Reading a modelled minibinder interface on CcmA

The target is the cell shape determination protein CcmA from Candidatus Kuenenbacteria, possibly one domain of it, and the binder is a 92-residue minibinder.
Target sequence: MGIFTSQNQDEIKPADAKQAKTFIGPLAVVEANITGKEKVVIAGTFSGILKIDGDLFVLESAQASGEFEAVNILIQGAVQGKILATEKIELSASARVTADIETKLISVQSGAVLNGHCQTNIT
Starting binder sequence: SEGLSEEERRERVREVAFEVFMELADKGFPVPMLEGDYSEDNSVRVRLPPMSKEELEEALRIIEERAKEEGLSEEEREKIKQKFLSYLALAQ

The two are predicted to dock like this:
Amino acid sequence: MGIFTSQNQDEIKPADAKQAKTFIGPLAVVEANITGKEKVVIAGTFSGILKIDGDLFVLESAQASGEFEAVNILIQGAVQGKILATEKIELSASARVTADIETKLISVQSGAVLNGHCQTNIT
Amino acid sequence: SEGLSEEERRERVREVAFEVFMELADKGFPVPMLEGDYSEDNSVRVRLPPMSKEELEEALRIIEERAKEEGLSEEEREKIKQKFLSYLALAQ
Repeated sequence: MGIFTSQNQDEIKPADAKQAKTFIGPLAVVEANITGKEKVVIAGTFSGILKIDGDLFVLESAQASGEFEAVNILIQGAVQGKILATEKIELSASARVTADIETKLISVQSGAVLNGHCQTNIT
Repeated sequence: SEGLSEEERRERVREVAFEVFMELADKGFPVPMLEGDYSEDNSVRVRLPPMSKEELEEALRIIEERAKEEGLSEEEREKIKQKFLSYLALAQ
């Protein structure tokens, strides 16, 4: 039994984004330090530090820069800076990432762009 | 206890607010939902496109209708409307 629900147990699904407690809409420009949230969805422009104990979703419309720490991270949009996922990072085909990445697992779909250092097996 | 705890009530209101704000964003309204009291957090800066009077009235109507459908009290529905208005004020 995987850690995810039934039909695609290794994939972080966009449907999970509907349960996020913080949402930055496509037309919003937010500059902030965010901590302690269970889930964050970024569909707009974010800059700053985001360190949460849950999942981060960076949607296709998003442009995010700064430092990001979460459990699982799904990236469909643009991210720059530093990314730490304590479990998994998934880059969708539309993802454009320029960042240093640390994570246990990384999944990169065809079409995604990753420019930066990637280190796995963090313990 | 006979009803939801105060924390459970607040969490229910947050969940409804999040869903409604997502629906507003899907309809093209310029919204975020930022958990916490952003009137006291000077580290948060938010910029949004301005809303016409007509867009504001429609957004408030949608909030009221959806919160009512979810069974929220009048006080709880008003909290969501005030949260929406606070994001607009913060973003100016």

Nothing here comes from the lab: the structures are computed, and each effect is called from how a structure prediction model rates the interface.

The site runs along the target from a helix end (Ala17 to Gln19) through a loop (Ala20, Lys21) into strands carrying Phe23, Val30 and Glu31, with Leu27 on a loop between them. It is mostly greasy, with charges at Lys18, Lys21, Glu31 and Glu38. In the starting model, binder helix 1 lays Phe18, Met22 and Ala25 against the target's Phe23. The binder loop from Pro30 to Glu35 follows the target chain, and binder strand 1, around Arg45 and Arg47, pairs with the target's Val29 and Glu31. Each round below changes the best design so far, the baseline.

Round 1 logs Glu6Pro, Phe18Met and Val46Ile. Predicted affinity for the target: improved, so this becomes the baseline. On helix 1, Phe18 packed against the target's Lys18, Ala20, Lys21 and Phe23; Met18 keeps Lys21 and Phe23. Ile46 holds Val46's contact with the target's Val30, and position 6 touches nothing steadily before or after. Methionine is still greasy, which probably suits Phe23, but the three changes cannot be separated.

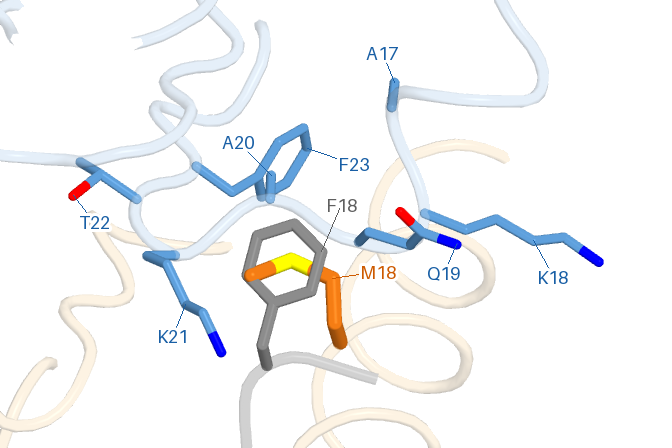
Close-up of Phe18Met, with the old side chain gray, the new one orange and target residues, including Lys21 and Phe23, blue. Dashes in these pictures mark polar contacts in a single prediction; some don't hold up in repeat predictions, and the text doesn't count them.

Against the baseline, round 2's Pro32Leu, Met33Tyr and Ser39Ile likely win on binding, and they are carried forward. In the binder loop, Leu32 makes light contact with more of the target than Pro32 did, now reaching Ile24, Ala28 and Val30. Tyr33 gains a backbone-to-backbone hydrogen bond with the target's Phe23. On helix 2, Ile39 packs on Thr35, where Ser39 had no steady contact. The added greasy surface may help, though Ile46 loses Val30.

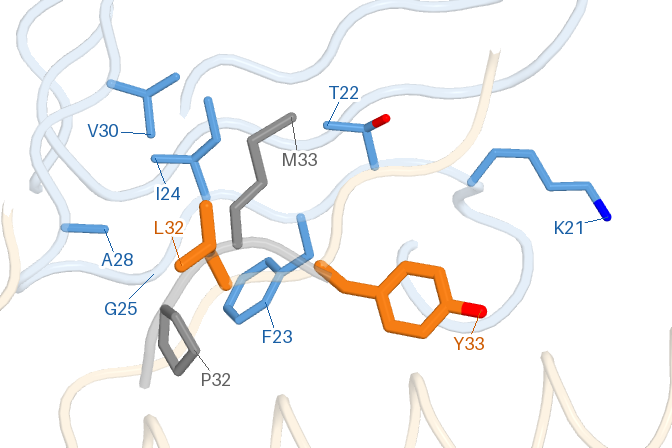
Close-up of Met33Tyr and Pro32Leu, with target residues including Phe23, Ile24 and Val30.

Modelled in round 3 are Ala25Val, Leu32Met and Arg47Thr, and together they appear to impair binding severely; the baseline stands. Val25 keeps Ala25's contact with the target's Phe23 and adds Pro26, Met32 packs on Val30, and Thr47 keeps the backbone pairing with Val29. Tyr33 even gains contacts. But Met18 loses Lys21 and Phe23, and binder Glu19 loses its salt bridge with the target's Lys18. Perhaps the extra bulk at 25 unsettles helix 1.

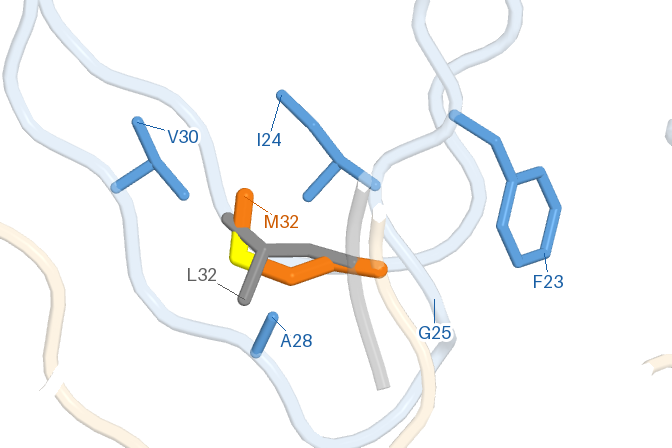
Close-up of Leu32Met, with target residues including Phe23, Ala28 and Val30.

For the binder carrying round 4's Ala25Leu and Arg45Ala, association with the target is predicted to be strongly disfavored relative to the baseline, which stays. Ala25 sits against the target's Phe23; Arg45, on strand 1, pairs with Glu31 through its backbone and forms a salt bridge with it. The changed complex has no reliable predicted placement, so new contacts cannot be read. Alanine removes the positive charge facing Glu31, a plausible part of the cost.

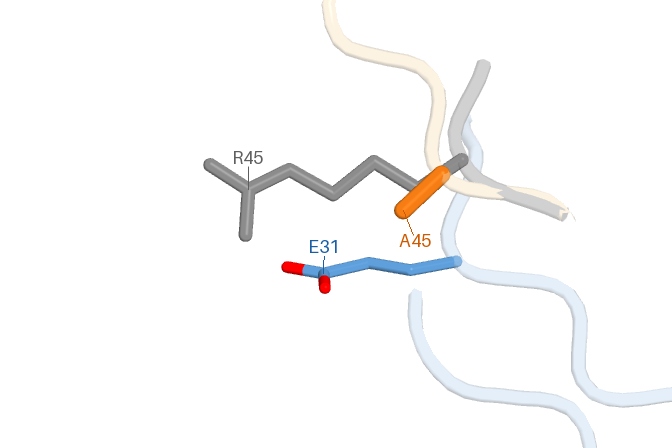
Close-up of Arg45Ala, with the target's Glu31.

Round 5 logs Phe29Trp, Pro30Ala and Val31Ile. Predicted affinity for the target: much worsened, and the baseline is kept. In the baseline loop, Phe29 grazes the target's Leu27, Pro30 packs on it, and Val31 packs on Phe23 while its backbone bonds to Gly25's. The model no longer places the binder with any confidence. Alanine offers Leu27 less surface than proline, which may contribute.

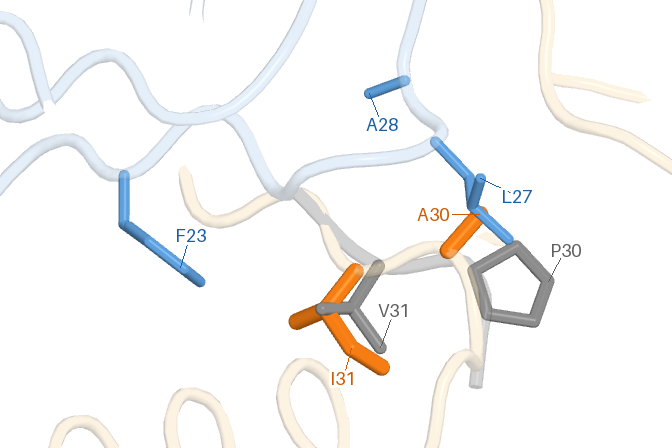
Close-up of Val31Ile and Pro30Ala, with the target's Phe23, Leu27 and Ala28.

Against the baseline, round 6's Glu19Asp, Glu35Ser and Leu48Phe likely tie on binding, so the baseline is not replaced. Asp19 only brushes the target's Lys18, where Glu19 made a salt bridge. Ser35 gives up Glu35's contacts with Lys21 but hydrogen-bonds to Glu38, and through its backbone to Thr22. Phe48 still packs on Ala28. New bonds at 35 may offset the lost ones.

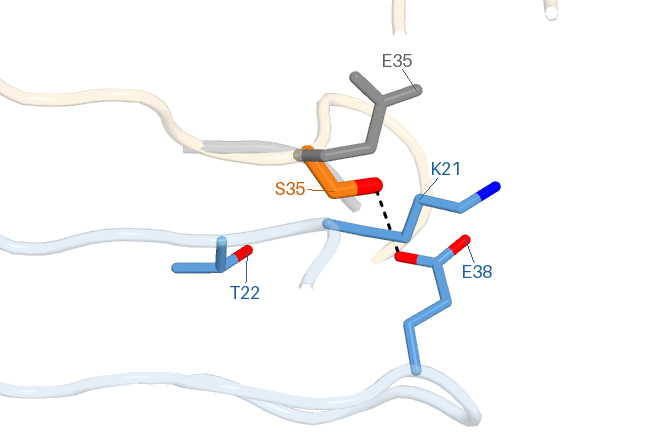
Close-up of Glu35Ser, with the target's Lys21, Thr22 and Glu38.

Modelled in round 7 are Glu19Trp and Met22Ala, and the pair appears to impair binding badly; the baseline remains. Trp19 still packs on the target's Lys18 but cannot form the salt bridge. Met22, on helix 1, packed on Ala17 and Phe23; Ala22 loses both and touches the target's Phe4 instead. Alanine is probably too small to cover Phe23.

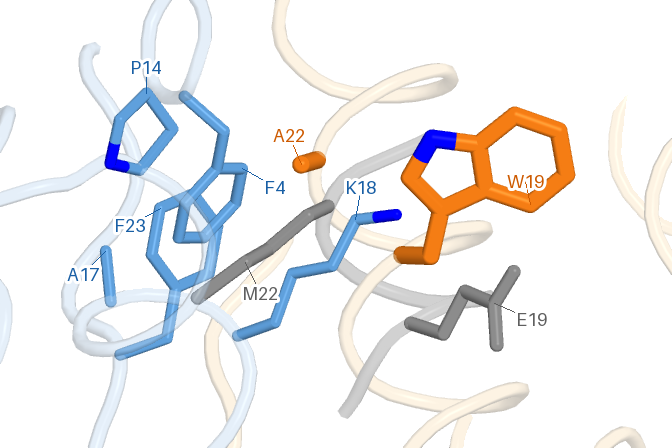
Close-up of Met22Ala and Glu19Trp, with target residues including Ala17, Lys18 and Phe23.

For the binder carrying round 8's Glu19Ser, Tyr33Phe and Val44Ile, association with the target is predicted to be on par with the baseline, which is retained. Ser19 loses the salt bridge and just grazes the target's Lys18. Phe33 keeps the backbone bond to Phe23, and Ile44 keeps Val44's packing on Ala32. Binder Arg14 and Tyr38 pick up new contacts. Phenylalanine preserves the aromatic ring at 33, which may be why that change is tolerated.

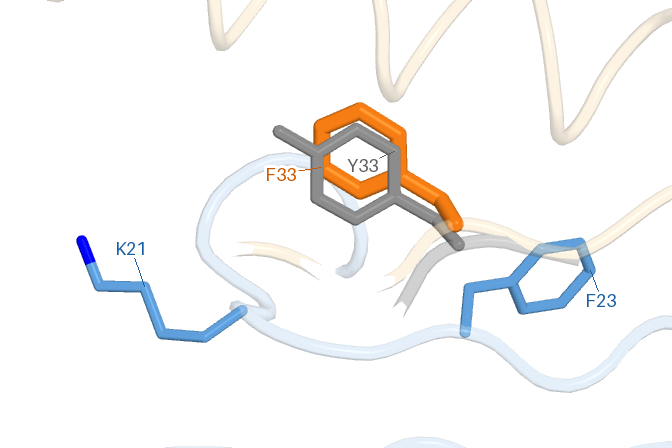
Close-up of Tyr33Phe, with the target's Lys21 and Phe23.

Round 9 logs Glu19Arg, Met22Ile and Ala25Met. Predicted affinity for the target: much worsened, with no change of baseline. Ile22 keeps Met22's contacts with Ala17 and Phe23, and Met25 extends Ala25's contact with Phe23 to Gly25 and Pro26. Arg19, however, has no steady contact. Its positive charge likely repels the target's Lys18, where glutamate attracted it. More contacts do not guarantee a better prediction.

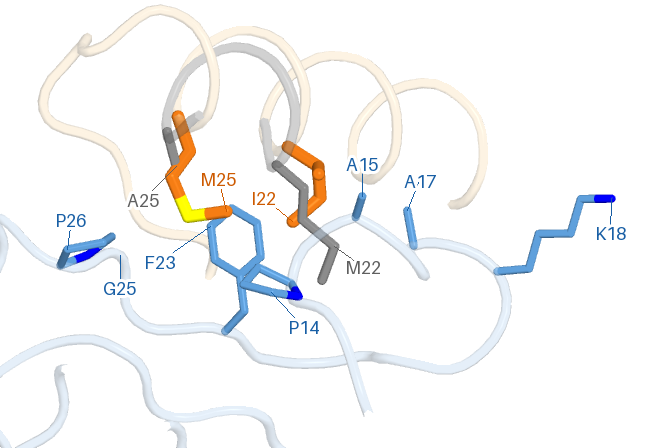
Close-up of Met22Ile and Ala25Met, with target residues including Ala17, Phe23 and Pro26.

Against the baseline, round 10's Pro30Lys, Ile39Gly and Arg47Tyr likely lose on binding by a wide margin, and they are dropped. Pro30 packs on the target's Leu27, Ile39 packs on Thr35, and Arg47 pairs with Val29 through its backbone. With the changes, no dependable arrangement of the complex is predicted. A charged lysine is probably a poor partner for greasy Leu27.

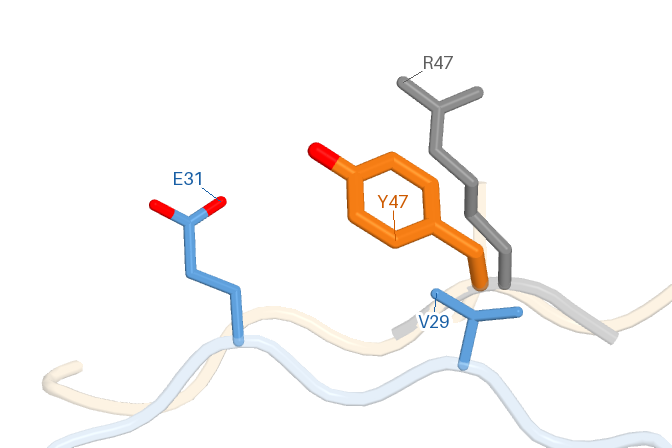
Close-up of Arg47Tyr, with the target's Val29 and Glu31.

Modelled in round 11 are Glu19Arg, Pro30Lys and Glu35Met, and they appear to impair binding greatly; the baseline holds. Glu19 bridges to the target's Lys18, Pro30 packs on Leu27, and Glu35 packs on Lys21 and pairs with its backbone. The new complex is too uncertain to show what replaces these. Arginine beside Lys18 again sets like charges together, a likely handicap.

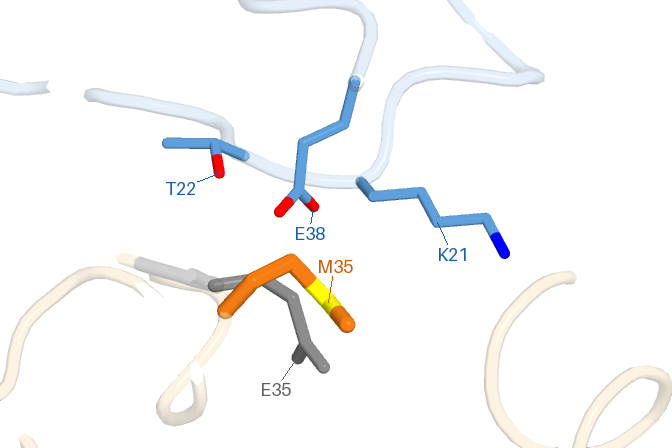
Close-up of Glu35Met, with the target's Lys21, Thr22 and Glu38.

For the binder carrying round 12's Pro30Gly and Leu48Pro, association with the target is predicted to be heavily disfavored relative to the baseline, which stays. Pro30 covers the target's Leu27 and Leu48 covers Ala28. No trustworthy pose emerges after the changes. Glycine has no side chain to lay on Leu27, which may matter, but Leu48Pro could be equally to blame.

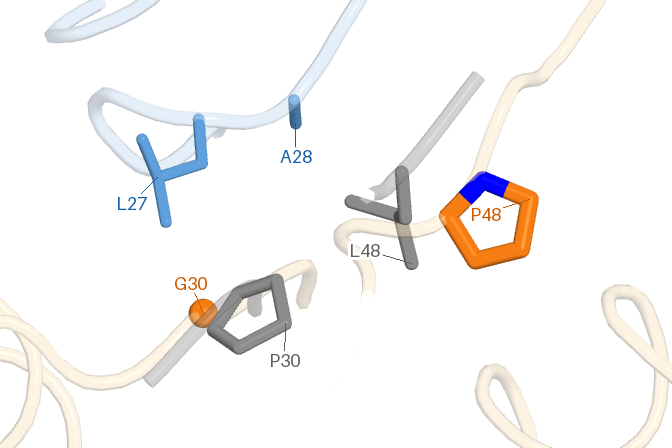
Close-up of Leu48Pro and Pro30Gly, with the target's Leu27 and Ala28.

Round 13 logs Arg10Lys and Glu40Lys. Predicted affinity for the target: improved, and this design becomes the baseline. Neither position, 10 on helix 1 or 40 on helix 2, has steady target contact before or after. Met18 and Glu19 actually lose their contacts with the target's Lys18, so the contacts do not explain the gain.

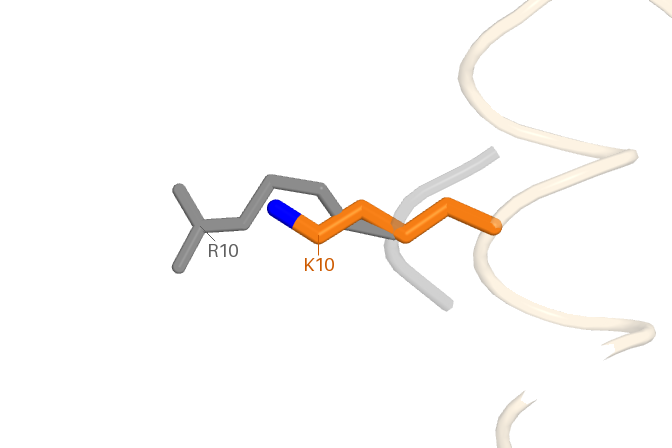
Close-up of Arg10Lys, with no target residue close enough to be drawn.

Against the baseline, round 14's Tyr33Phe, Glu35Arg and Leu48Arg likely lose on binding, and heavily; they are not kept. Tyr33 pairs with the target's Phe23 through its backbone, Glu35 packs on Lys21, and Leu48 packs on Ala28. The predicted complex is no longer well defined. Tyr33Phe was tolerated in round 8, so suspicion falls on the arginines; the one at 35 would probably repel Lys21.

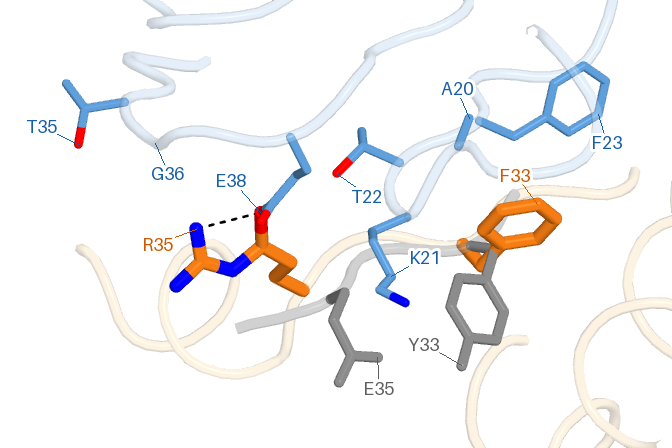
Close-up of Glu35Arg and Tyr33Phe, with target residues including Lys21, Phe23 and Glu38.

Modelled in round 15 are Met22Phe and Asn42Glu, and they appear to impair binding, though less drastically than many changes above; the baseline stands. Met22 packs on the target's Lys18 and Phe23; Phe22 keeps both and adds Ala17 and Val41. Position 42, in a loop, touches nothing steadily either way. The contacts do not account for the loss.

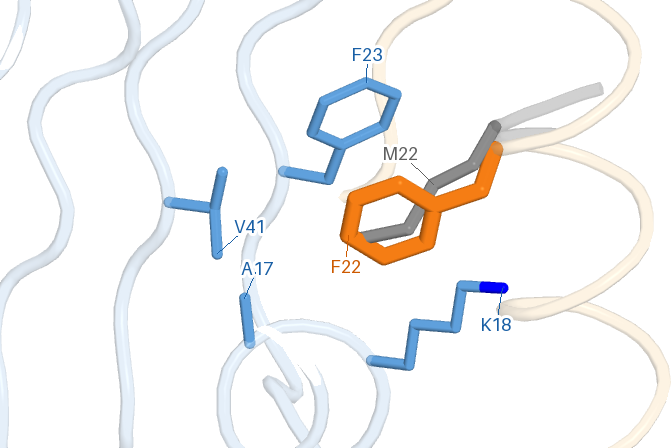
Close-up of Met22Phe, with the target's Ala17, Lys18, Phe23 and Val41.

For the binder carrying round 16's Phe21Ile, Val31Lys and Leu48Met, association with the target is predicted to be strongly disfavored relative to the baseline, which is kept. Phe21 grazes the target's Phe23, Val31 packs on it and pairs with Gly25, and Leu48 packs on Ala28. The model cannot settle on a pose for the new version. Lysine at 31 puts a charge where a greasy side chain met Phe23, a likely problem.

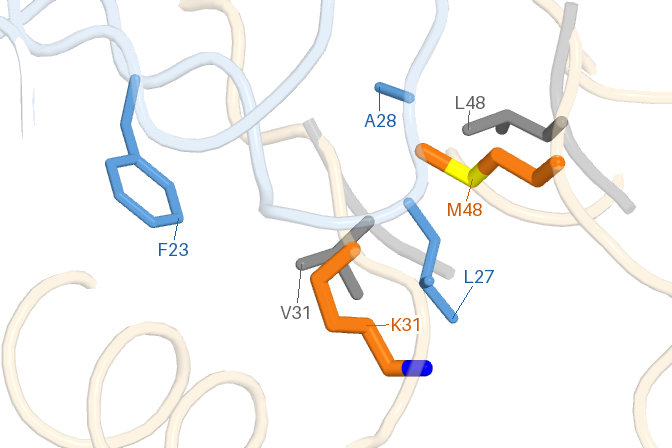
Close-up of Val31Lys and Leu48Met, with the target's Phe23, Leu27 and Ala28.

Round 17 logs Met18Asp and Arg45Tyr. Predicted affinity for the target: much worsened, and the baseline is unchanged. Met18 packs on the target's Lys21 and Phe23, while Arg45 pairs with Glu31 through its backbone. Once again the complex has no confident placement. Aspartate could attract Lys21, but it is short and polar, so it probably serves Phe23 poorly.

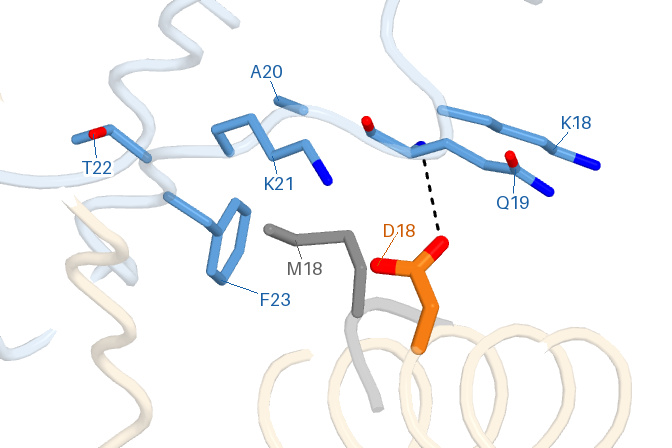
Close-up of Met18Asp, with target residues including Ala20, Lys21 and Phe23.

Against the baseline, round 18's Gly36Asp, Asn42Glu and Ala89Glu likely win on binding, and they are carried forward. None of the three positions, on helix 2, in a loop and on helix 4, has steady target contact before or after. Glu35 loses its backbone bond with the target's Lys21, so the contacts leave the gain unexplained. Asn42Glu also appeared in round 15's weaker design, so its company matters.

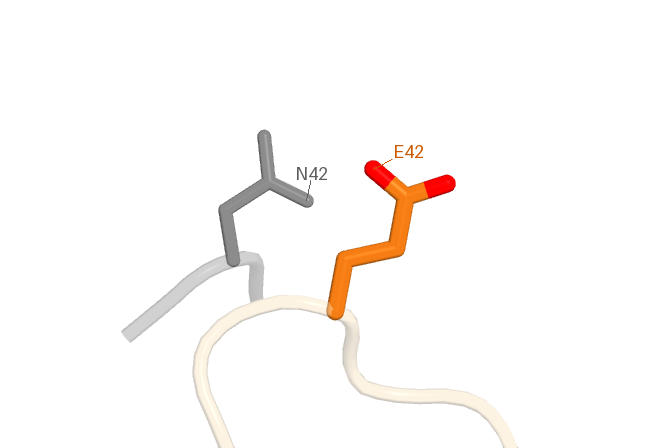
Close-up of Asn42Glu, with the old binder laid onto the new pose and no target residue close enough to be drawn.

That last design is the overall best, and its binding is predicted to be far better than the starting design's.
Final binder sequence: SEGLSPEERKERVREVAMEVFMELADKGFPVLYLEDDYIKDESVRIRLPPMSKEELEEALRIIEERAKEEGLSEEEREKIKQKFLSYLELAQ

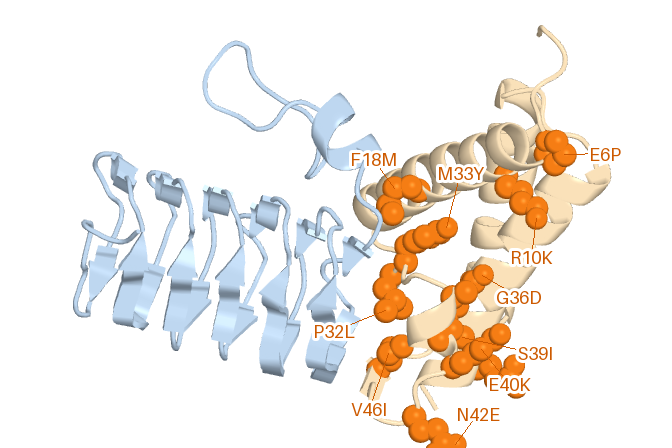
The whole final complex, with the target pale blue, the binder pale orange and the side chains that differ from the start shown as orange spheres.

What does this target want from a binder? Changes always came in groups, so these lessons are leanings. The predictions favor a greasy face on helix 1 over the target's Phe23: methionine at 18 and 22, and small alanine at 25. Alanine, isoleucine and phenylalanine at 22 all sat in weaker designs, as did valine, leucine and methionine at 25.

In the loop, the predictions favor proline at 30 against Leu27 and valine at 31 beside Phe23 and Gly25; every replacement tried there belonged to a much weaker design. An aromatic residue suits 33, where tyrosine and phenylalanine both appear acceptable. At 48, leucine or phenylalanine can cover Ala28, while proline, arginine and methionine came with large losses.

On strand 1, keeping arginine at 45 and 47 is favored, alongside the backbone pairing with Glu31 and Val29. Near Lys18, glutamate at 19 is a sensible choice but not a strict need, since aspartate and serine were tolerated in company. At 35, glutamate or serine looks workable. What to avoid, on these predictions, is positive charge facing Lys18 or Lys21, charge against the greasy patch around Phe23 and Leu27, and extra bulk at 25. Changes away from the interface can also accompany gains, for reasons the contacts do not show.